Client: The target is a peptidoglycan-binding protein from Actinomycetes, possibly just one domain: MRRLRVSAGLLVATAAMAVAGAPMAHASGNESPQYWNPICLAHGSQNWTVDGGTIPVPTEQLQYGNPYGTADCVEFLQALLGIPEDGSFGPQTNAAVRSFQQANLVRGYCGPVDGIVGPRTWFCLMAQN

The starting design is an 88-residue minibinder: MAKYSREEKERIFRELFKQAEKLMKELKGKPEAEADKELEAFVERYFKKHDLDPEQADFAKKVFQIHLHFGGMDPKKTFESLLRKLVQ

The predicted pose of the binder on its target:
């Protein structure tokens, strides 16, 4: 919950997603469950390391206008931002990415405020401490 | 000529997901390389048994391996998304 307030500049939907699967999401605390999208990552991933943390981030770079990646990875991005997961990188997704980048600019490794989701922005979206 | 109707593929892949989920529970806690190898072998045998597209096997293996090690979004959502890709 608090992490999402800091990261996105949007009030990310902080209620637990209404996931109908087992195991149940840990919805009740101040921490949202971390969601990784195996479908997106299966299209390609690379290990990215910042300050002793290494995680597999998507190799797809996403941006407004002509997203290079798949709808699968746009849906993943939208889930991480807490916006509707329609698989289309439209103006709402662009604004949410730029807001996230702006909110995290002081960290120095999350990427510039350009609306482009490369490995640095992927890392910060996916690395929920 | 297609060997299976969409409906037949759906049944075959839903059974795959059921068996894969059971296997992943058994593999929990094992070394990553060993678990990956067992998942890979299972998927390869299943695809061969049902004469399914080997290129789809490669994608399915990656999805299951990632799901096992990192969790992910709701398992139901993950498998429904994979199903849609496999039956196209």
């Amino acid at each position: 919950m608090r992490r999402l307030r800091v990261s996105a500049g949007l009030l990310v939907a902080t209620a637990a997603m209404a996931v109908a699967g087992a195991p149940m999401a840990h919805a009740s605390g101040n921490e949202s469950p971390q969601y990784w999208n195996p479908i997106c990552l299966a299209h390609g991933s690379q290990n990215w390391t910042v300050d002793g943390g290494t995680i597999p981030v998507p190799t797809e770079q996403l941006q407004y206008g002509n997203p290079y990646g798949t709808a699968d990875c746009v849906e993943f991005l939208q889930a991480l931002l807490g916006i509707p997961e329609d698989g289309s990188f439209g103006p709402q997704t662009n604004a949410a990415v730029r807001s996230f980048q702006q909110a995290n600019l002081v960290r120095g490794y999350c990427g510039p405020v350009d609306g482009i989701v490369g490995p640095r922005t992927w890392f910060c979206l996916m690395a929920q401490n | 000529m297609a060997k299976y109707s969409r409906e037949e593929k759906e049944r075959i892949f839903r059974e795959l997901f059921k068996q894969a989920e059971k296997l992943m529970k058994e593999l929990k806690g094992k070394p990553e390389a060993e678990a990956d190898k067992e998942l890979e072998a299972f998927v390869e045998r299943y695809f061969k048994k049902h004469d399914l597209d080997p290129e789809q096997a490669d994608f399915a293996k990656k999805v299951f391996q990632i799901h096992l090690h990192f969790g992910g979004m709701d398992p139901k959502k993950t498998f429904e998304s994979l199903l849609r890709k496999l039956v196209q």

Where does it sit?

Consultant: Mainly against the target's helical P38, I39, L41, A42 and H43, with loop residues Y35 and W36 and acidic D72 nearby. The binder uses helices 3 and 4 and the loop between them. All structures and binding effects here are computed, not measured.

Client: Trial 1 changes V to Y at position 63, in binder helix 3. The valine rests against target P38 and I39.

Consultant: The mutation is predicted to be strongly deleterious, leaving no reliable pose. Tyrosine is probably too bulky for this spot.

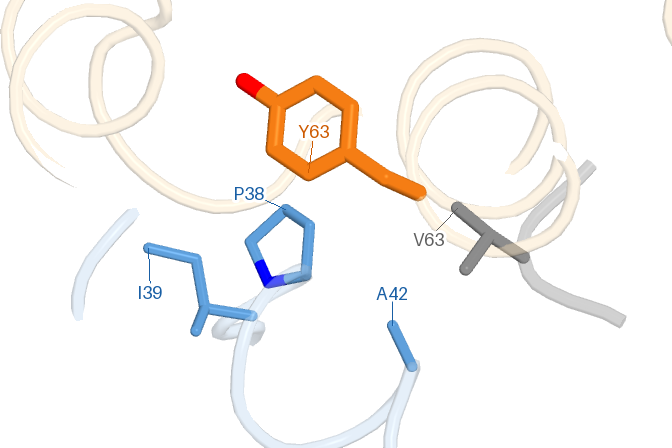
V to Y at position 63 beside target P38, I39 and A42, with old side chains gray, new ones orange and target residues blue. In every panel, a dashed line is a polar contact in that particular model; the discussion ignores those that don't recur across predictions.

Client: Trial 2 pairs F to S at position 59 with D to G at position 74. The phenylalanine, in helix 3, covers target I39, A42 and H43; the loop aspartate grazes Y35.

Consultant: Together they are computed to be very unfavorable, with no dependable placement. Losing the ring's nonpolar surface is a likely cause, though glycine may also loosen the loop.

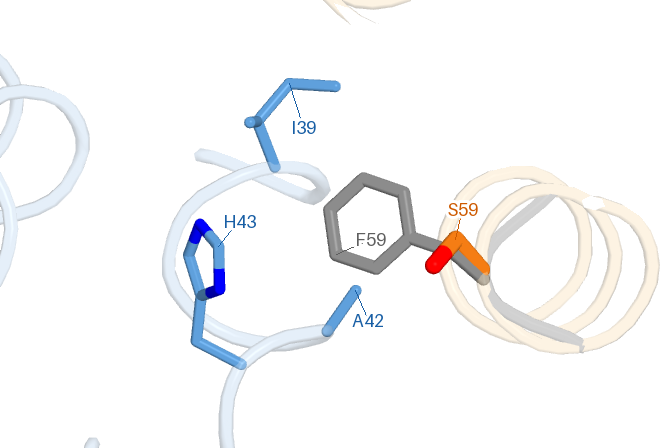
F to S at position 59, overlaid on the earlier pose, with target I39, A42 and H43.

Client: Trial 3 makes F to M at position 59 and M to S at position 73, where the loop methionine touches target Y35.

Consultant: The pair is predicted to be deleterious, and the pose is uncertain. Flexible methionine may replace a flat ring poorly, but the serine could also be responsible.

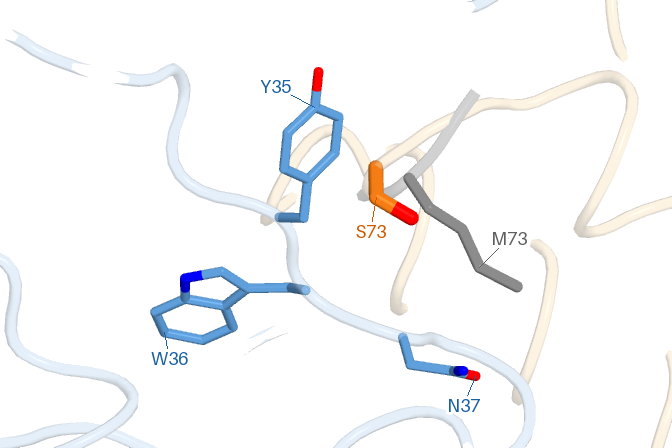
M to S at position 73, overlaid on the earlier pose, with target Y35, W36 and N37.

Client: Trial 4 has K to R at position 77 and L to I at position 82, both in helix 4. The originals only brush target E85 and I39, respectively.

Consultant: This is computed to be highly unfavorable, with no trustworthy pose. Such faint contacts don't explain it.

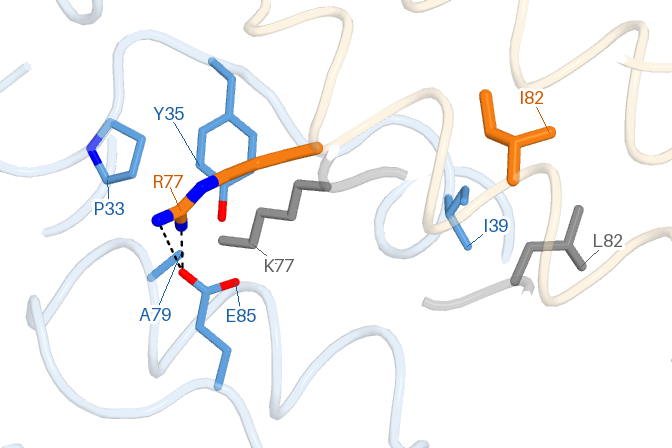
K to R at position 77 and L to I at position 82, with target P33, Y35, I39, A79 and E85.

Client: Trial 5 combines M to Q at position 73 with S to Q at position 81. The methionine meets target Y35, and the helix 4 serine meets I39.

Consultant: The combination is predicted to be beneficial and becomes the running best. In a shifted pose, binder Q73 touches target N37 and forms a backbone-to-backbone hydrogen bond with W36. Binder Q81 stays against I39, while binder K85 leaves it. The backbone pairing may help, but neither mutation is isolated.

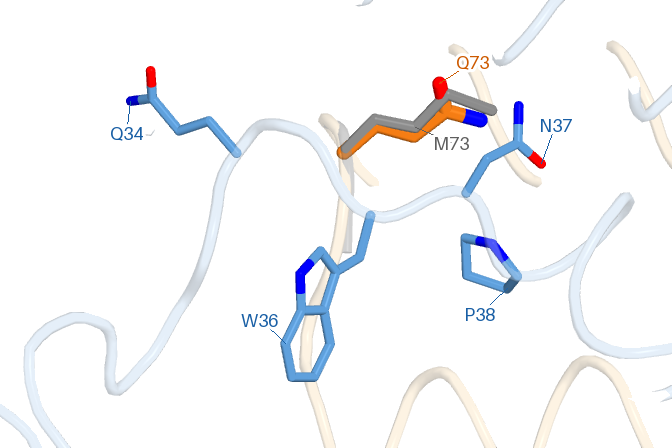
M to Q at position 73, with the old binder overlaid on the new pose, beside target Q34, W36, N37 and P38.

Client: Trial 6 brings F to R at position 59, over target I39, A42 and H43, and H to Y at position 69, a helix 3 residue without steady target contact.

Consultant: These are computed to be strongly unfavorable, and no convincing pose emerges. A charge probably suits that largely nonpolar patch badly, although the tyrosine may contribute.

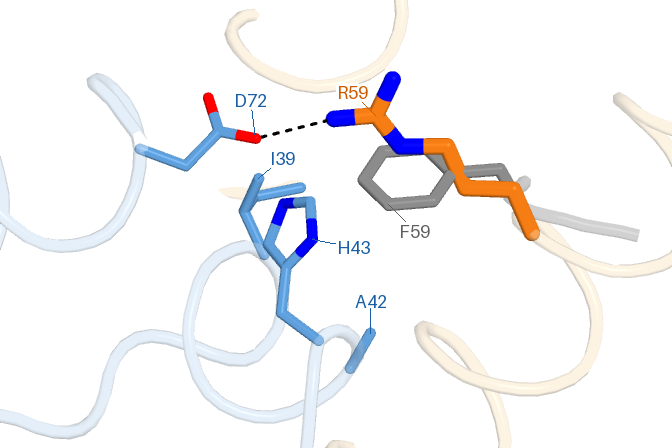
F to R at position 59, with target I39, A42, H43 and D72.

Client: Trial 7 is L to W at position 82, where leucine only skims target I39.

Consultant: Predicted to be strongly beneficial, it becomes the running best. Tryptophan lies against I39, and as the pose shifts, binder F79 joins it, V63 meets target P38, and Q81 hydrogen-bonds to target E85. Binder F70, Q73 and T78 lose contact with P56, N37 and P38, respectively. The broad ring probably buries I39 more fully.

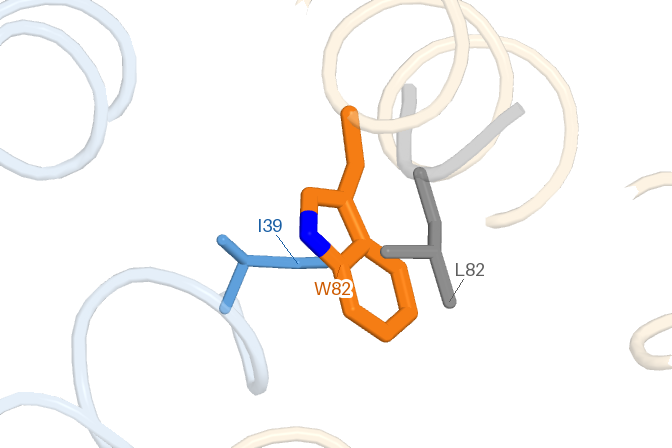
L to W at position 82, with target I39.

Client: Trial 8 tries Q to W at position 73. The glutamine now leans on target Y35.

Consultant: That is predicted to be deleterious. Tryptophan keeps Y35 and reaches target A79, but the pose moves. Its bulk may disturb the fit elsewhere.

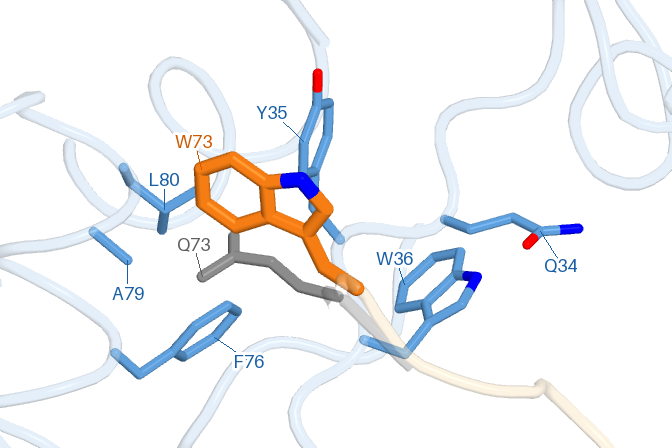
Q to W at position 73, with target Q34, Y35, W36, F76, A79 and L80.

Client: Trial 9 alters the binder's loop: F to Q at position 70 and G to P at position 71. The phenylalanine contacts target W36; the glycine grazes W36 and P38.

Consultant: The pair is computed to be favorable and is carried forward. Binder Q70 keeps W36 and P71 brushes it, while the pose shifts and binder K85 loses its packing against target D72. The contacts offer little explanation; proline may stiffen the loop.

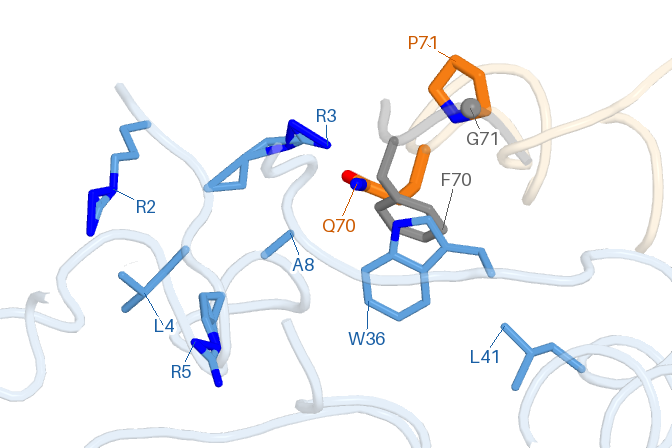
F to Q at position 70 and G to P at position 71, with target R2, R3, L4, R5, A8, W36 and L41.

Client: Trial 10 makes K to R at position 62, in helix 3, and T to H at position 78, in helix 4. The lysine touches target A42; the threonine skims N37 and I39.

Consultant: They are predicted to be beneficial, giving a new running best. Binder R62 adds a hydrogen bond to A42's backbone, and H78 sits against Y35 and N37. With the pose adjusted, binder H67 and Q70 also meet Y35, H67 through a hydrogen bond. Both the backbone bond and the enclosure of Y35 plausibly help.

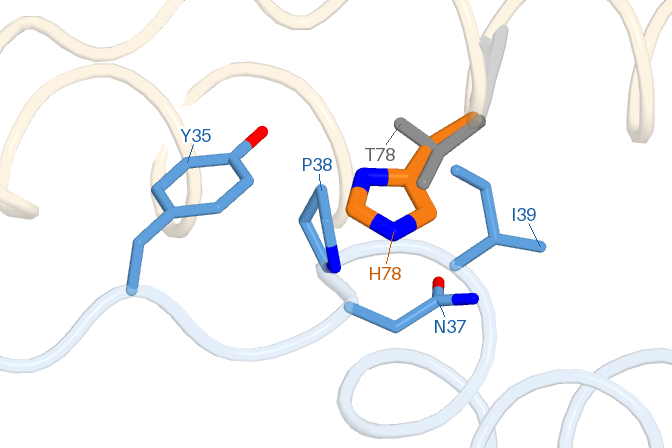
T to H at position 78, with target Y35, N37, P38 and I39.

Client: Trial 11 has F to L at position 59, over target I39, A42 and H43, and Q to H at position 81. The glutamine touches target E75 and hydrogen-bonds to E85.

Consultant: The result is computed to be very unfavorable, with no settled pose. Leucine may cover too little, or histidine may miss the hydrogen bond.

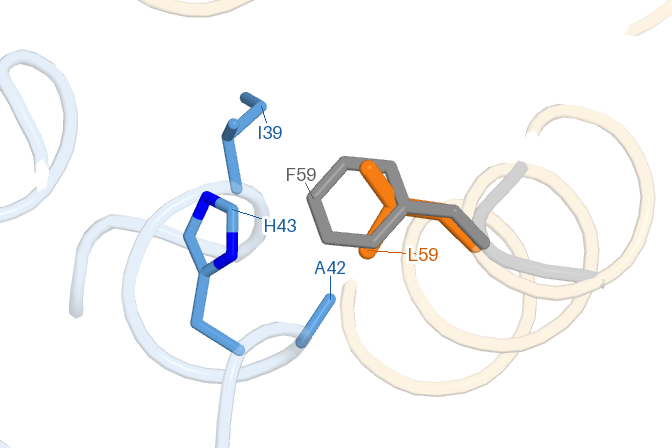
F to L at position 59, overlaid on the earlier pose, with target I39, A42 and H43.

Client: Trial 12 couples V to W at position 63 with P to A at position 71. The valine meets target P38 and I39, the proline P33 and Q34.

Consultant: This is predicted to be strongly deleterious, without a reliable pose. As with tyrosine, crowding at 63 seems likely, though losing proline may matter too.

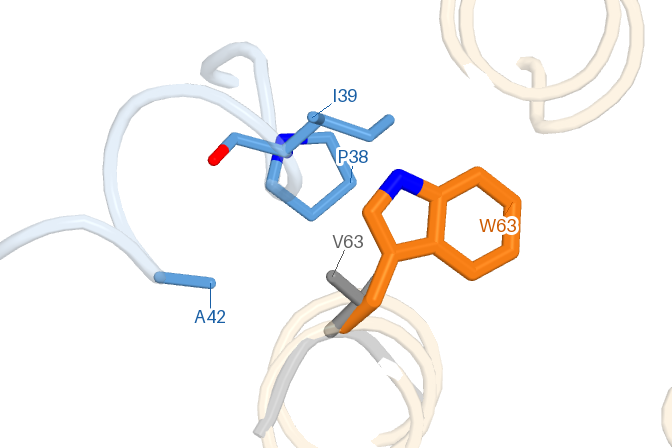
V to W at position 63, overlaid on the earlier pose, with target P38, I39 and A42.

Client: Trial 13 is Q to P at position 81, whose glutamine engages target E75 and E85.

Consultant: It is computed to be highly unfavorable. Proline makes no steady contact, binder H67 loses Y35, and binder K77 loses its salt bridge to target E85. Proline cannot donate a hydrogen bond and probably distorts helix 4.

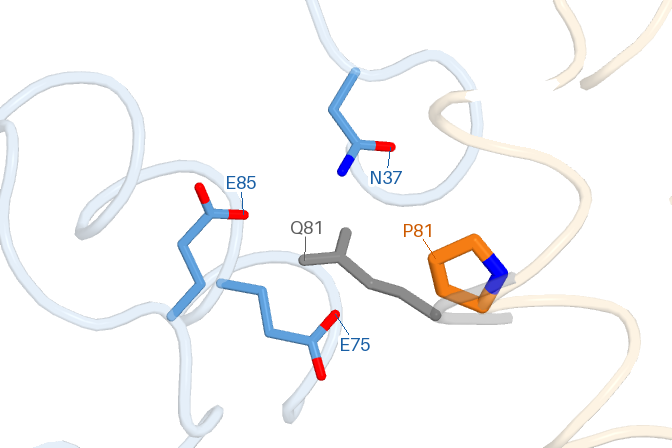
Q to P at position 81, with target N37, E75 and E85.

Client: Trial 14 swaps I to L at position 66, in helix 3, against target P38, L41 and A42.

Consultant: The mutation is predicted to be deleterious. Leucine keeps those neighbors, but the pose shifts: binder Q73 gains W36, while H67 and Q70 lose Y35. Different branching seems to reposition the helix.

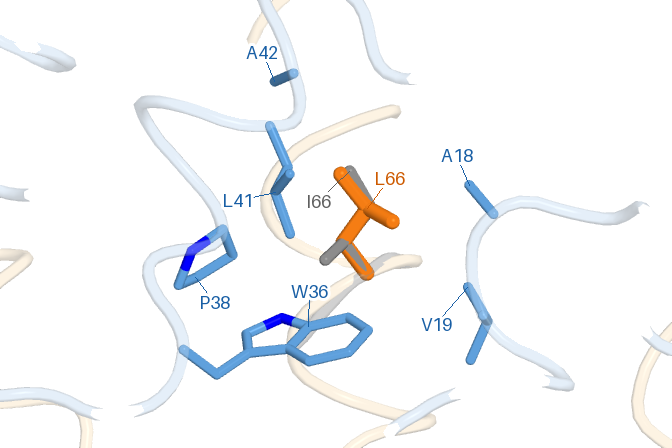
I to L at position 66, with the old binder overlaid on the new pose, beside target A18, V19, W36, P38, L41 and A42.

Client: Trial 15 makes Q to N at position 81 and K to Y at position 85, in helix 4. The glutamine engages target E75 and E85; the lysine forms salt bridges with D72 and E75.

Consultant: They are computed to be strongly unfavorable. Asparagine hydrogen-bonds to E75 instead of E85, and tyrosine finds no lasting partner. Shorter reach and lost positive charge probably both hurt beside these acids.

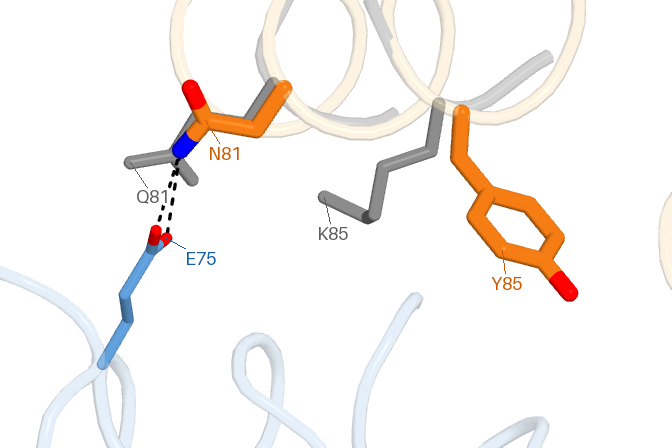
Q to N at position 81 and K to Y at position 85, with the old binder overlaid on the new pose, beside target E75.

Client: Trial 16 has Q to E at position 70 and H to T at position 78. The glutamine touches target Y35 and W36, hydrogen-bonding to W36's backbone; the histidine contacts Y35 and N37.

Consultant: The pair is predicted to be deleterious. Glutamate keeps only its packing with W36, threonine grazes Q34, N37 and I39, and the shifted pose separates binder H67 from Y35. Uncovering Y35 is a likely cost.

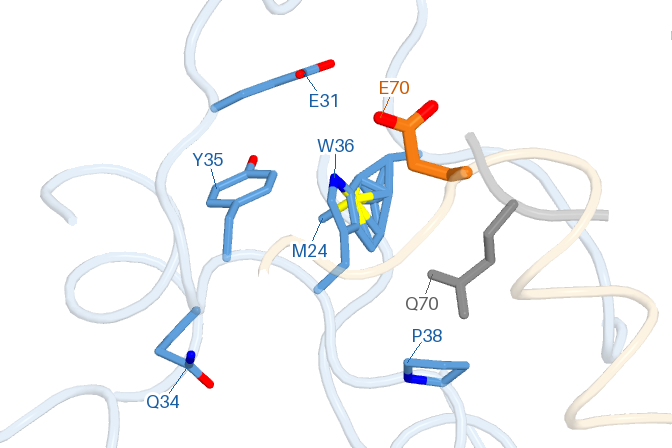
Q to E at position 70, with target M24, E31, Q34, Y35, W36 and P38.

Client: Which design is best overall?

Consultant: Trial 10's, which carries R62, Q70, P71, Q73, H78, Q81 and W82. It is predicted to be far more favorable than the start, with a confidently modelled interface: MAKYSREEKERIFRELFKQAEKLMKELKGKPEAEADKELEAFVERYFKKHDLDPEQADFAKRVFQIHLHQPGQDPKKHFEQWLRKLVQ

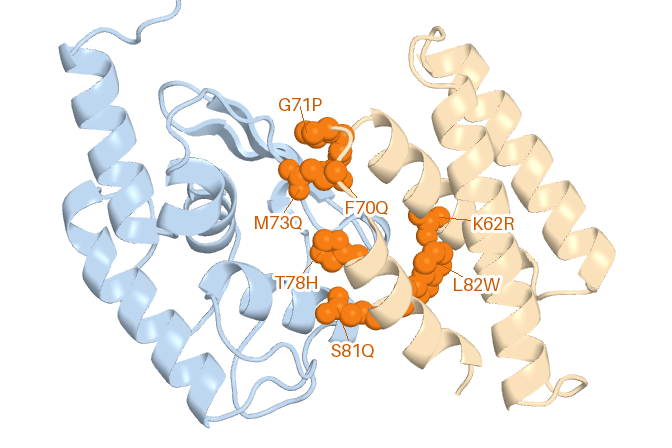
The final complex, with the target pale blue, the binder pale orange and side chains differing from the start as orange spheres.

Client: What does this target want from a binder?

Consultant: The predictions favor closely fitted nonpolar cover for target P38, I39, L41 and A42: aromatic F59, compact V63, beta-branched I66 and large W82, supported by F79. Around that core, they favor binder R62 reaching A42's backbone, polar H67, Q70, Q73 and H78 around target Y35, and P71 beside P33 and Q34. Target D72, E75 and E85 suit long positive or hydrogen-donating side chains, here binder K77, Q81 and K85.

They disfavor aromatics at binder position 63, leucine at 66, tryptophan at 73 and proline at 81. Replacing binder F59 or K85 also looks risky, though those mutations always came paired with another.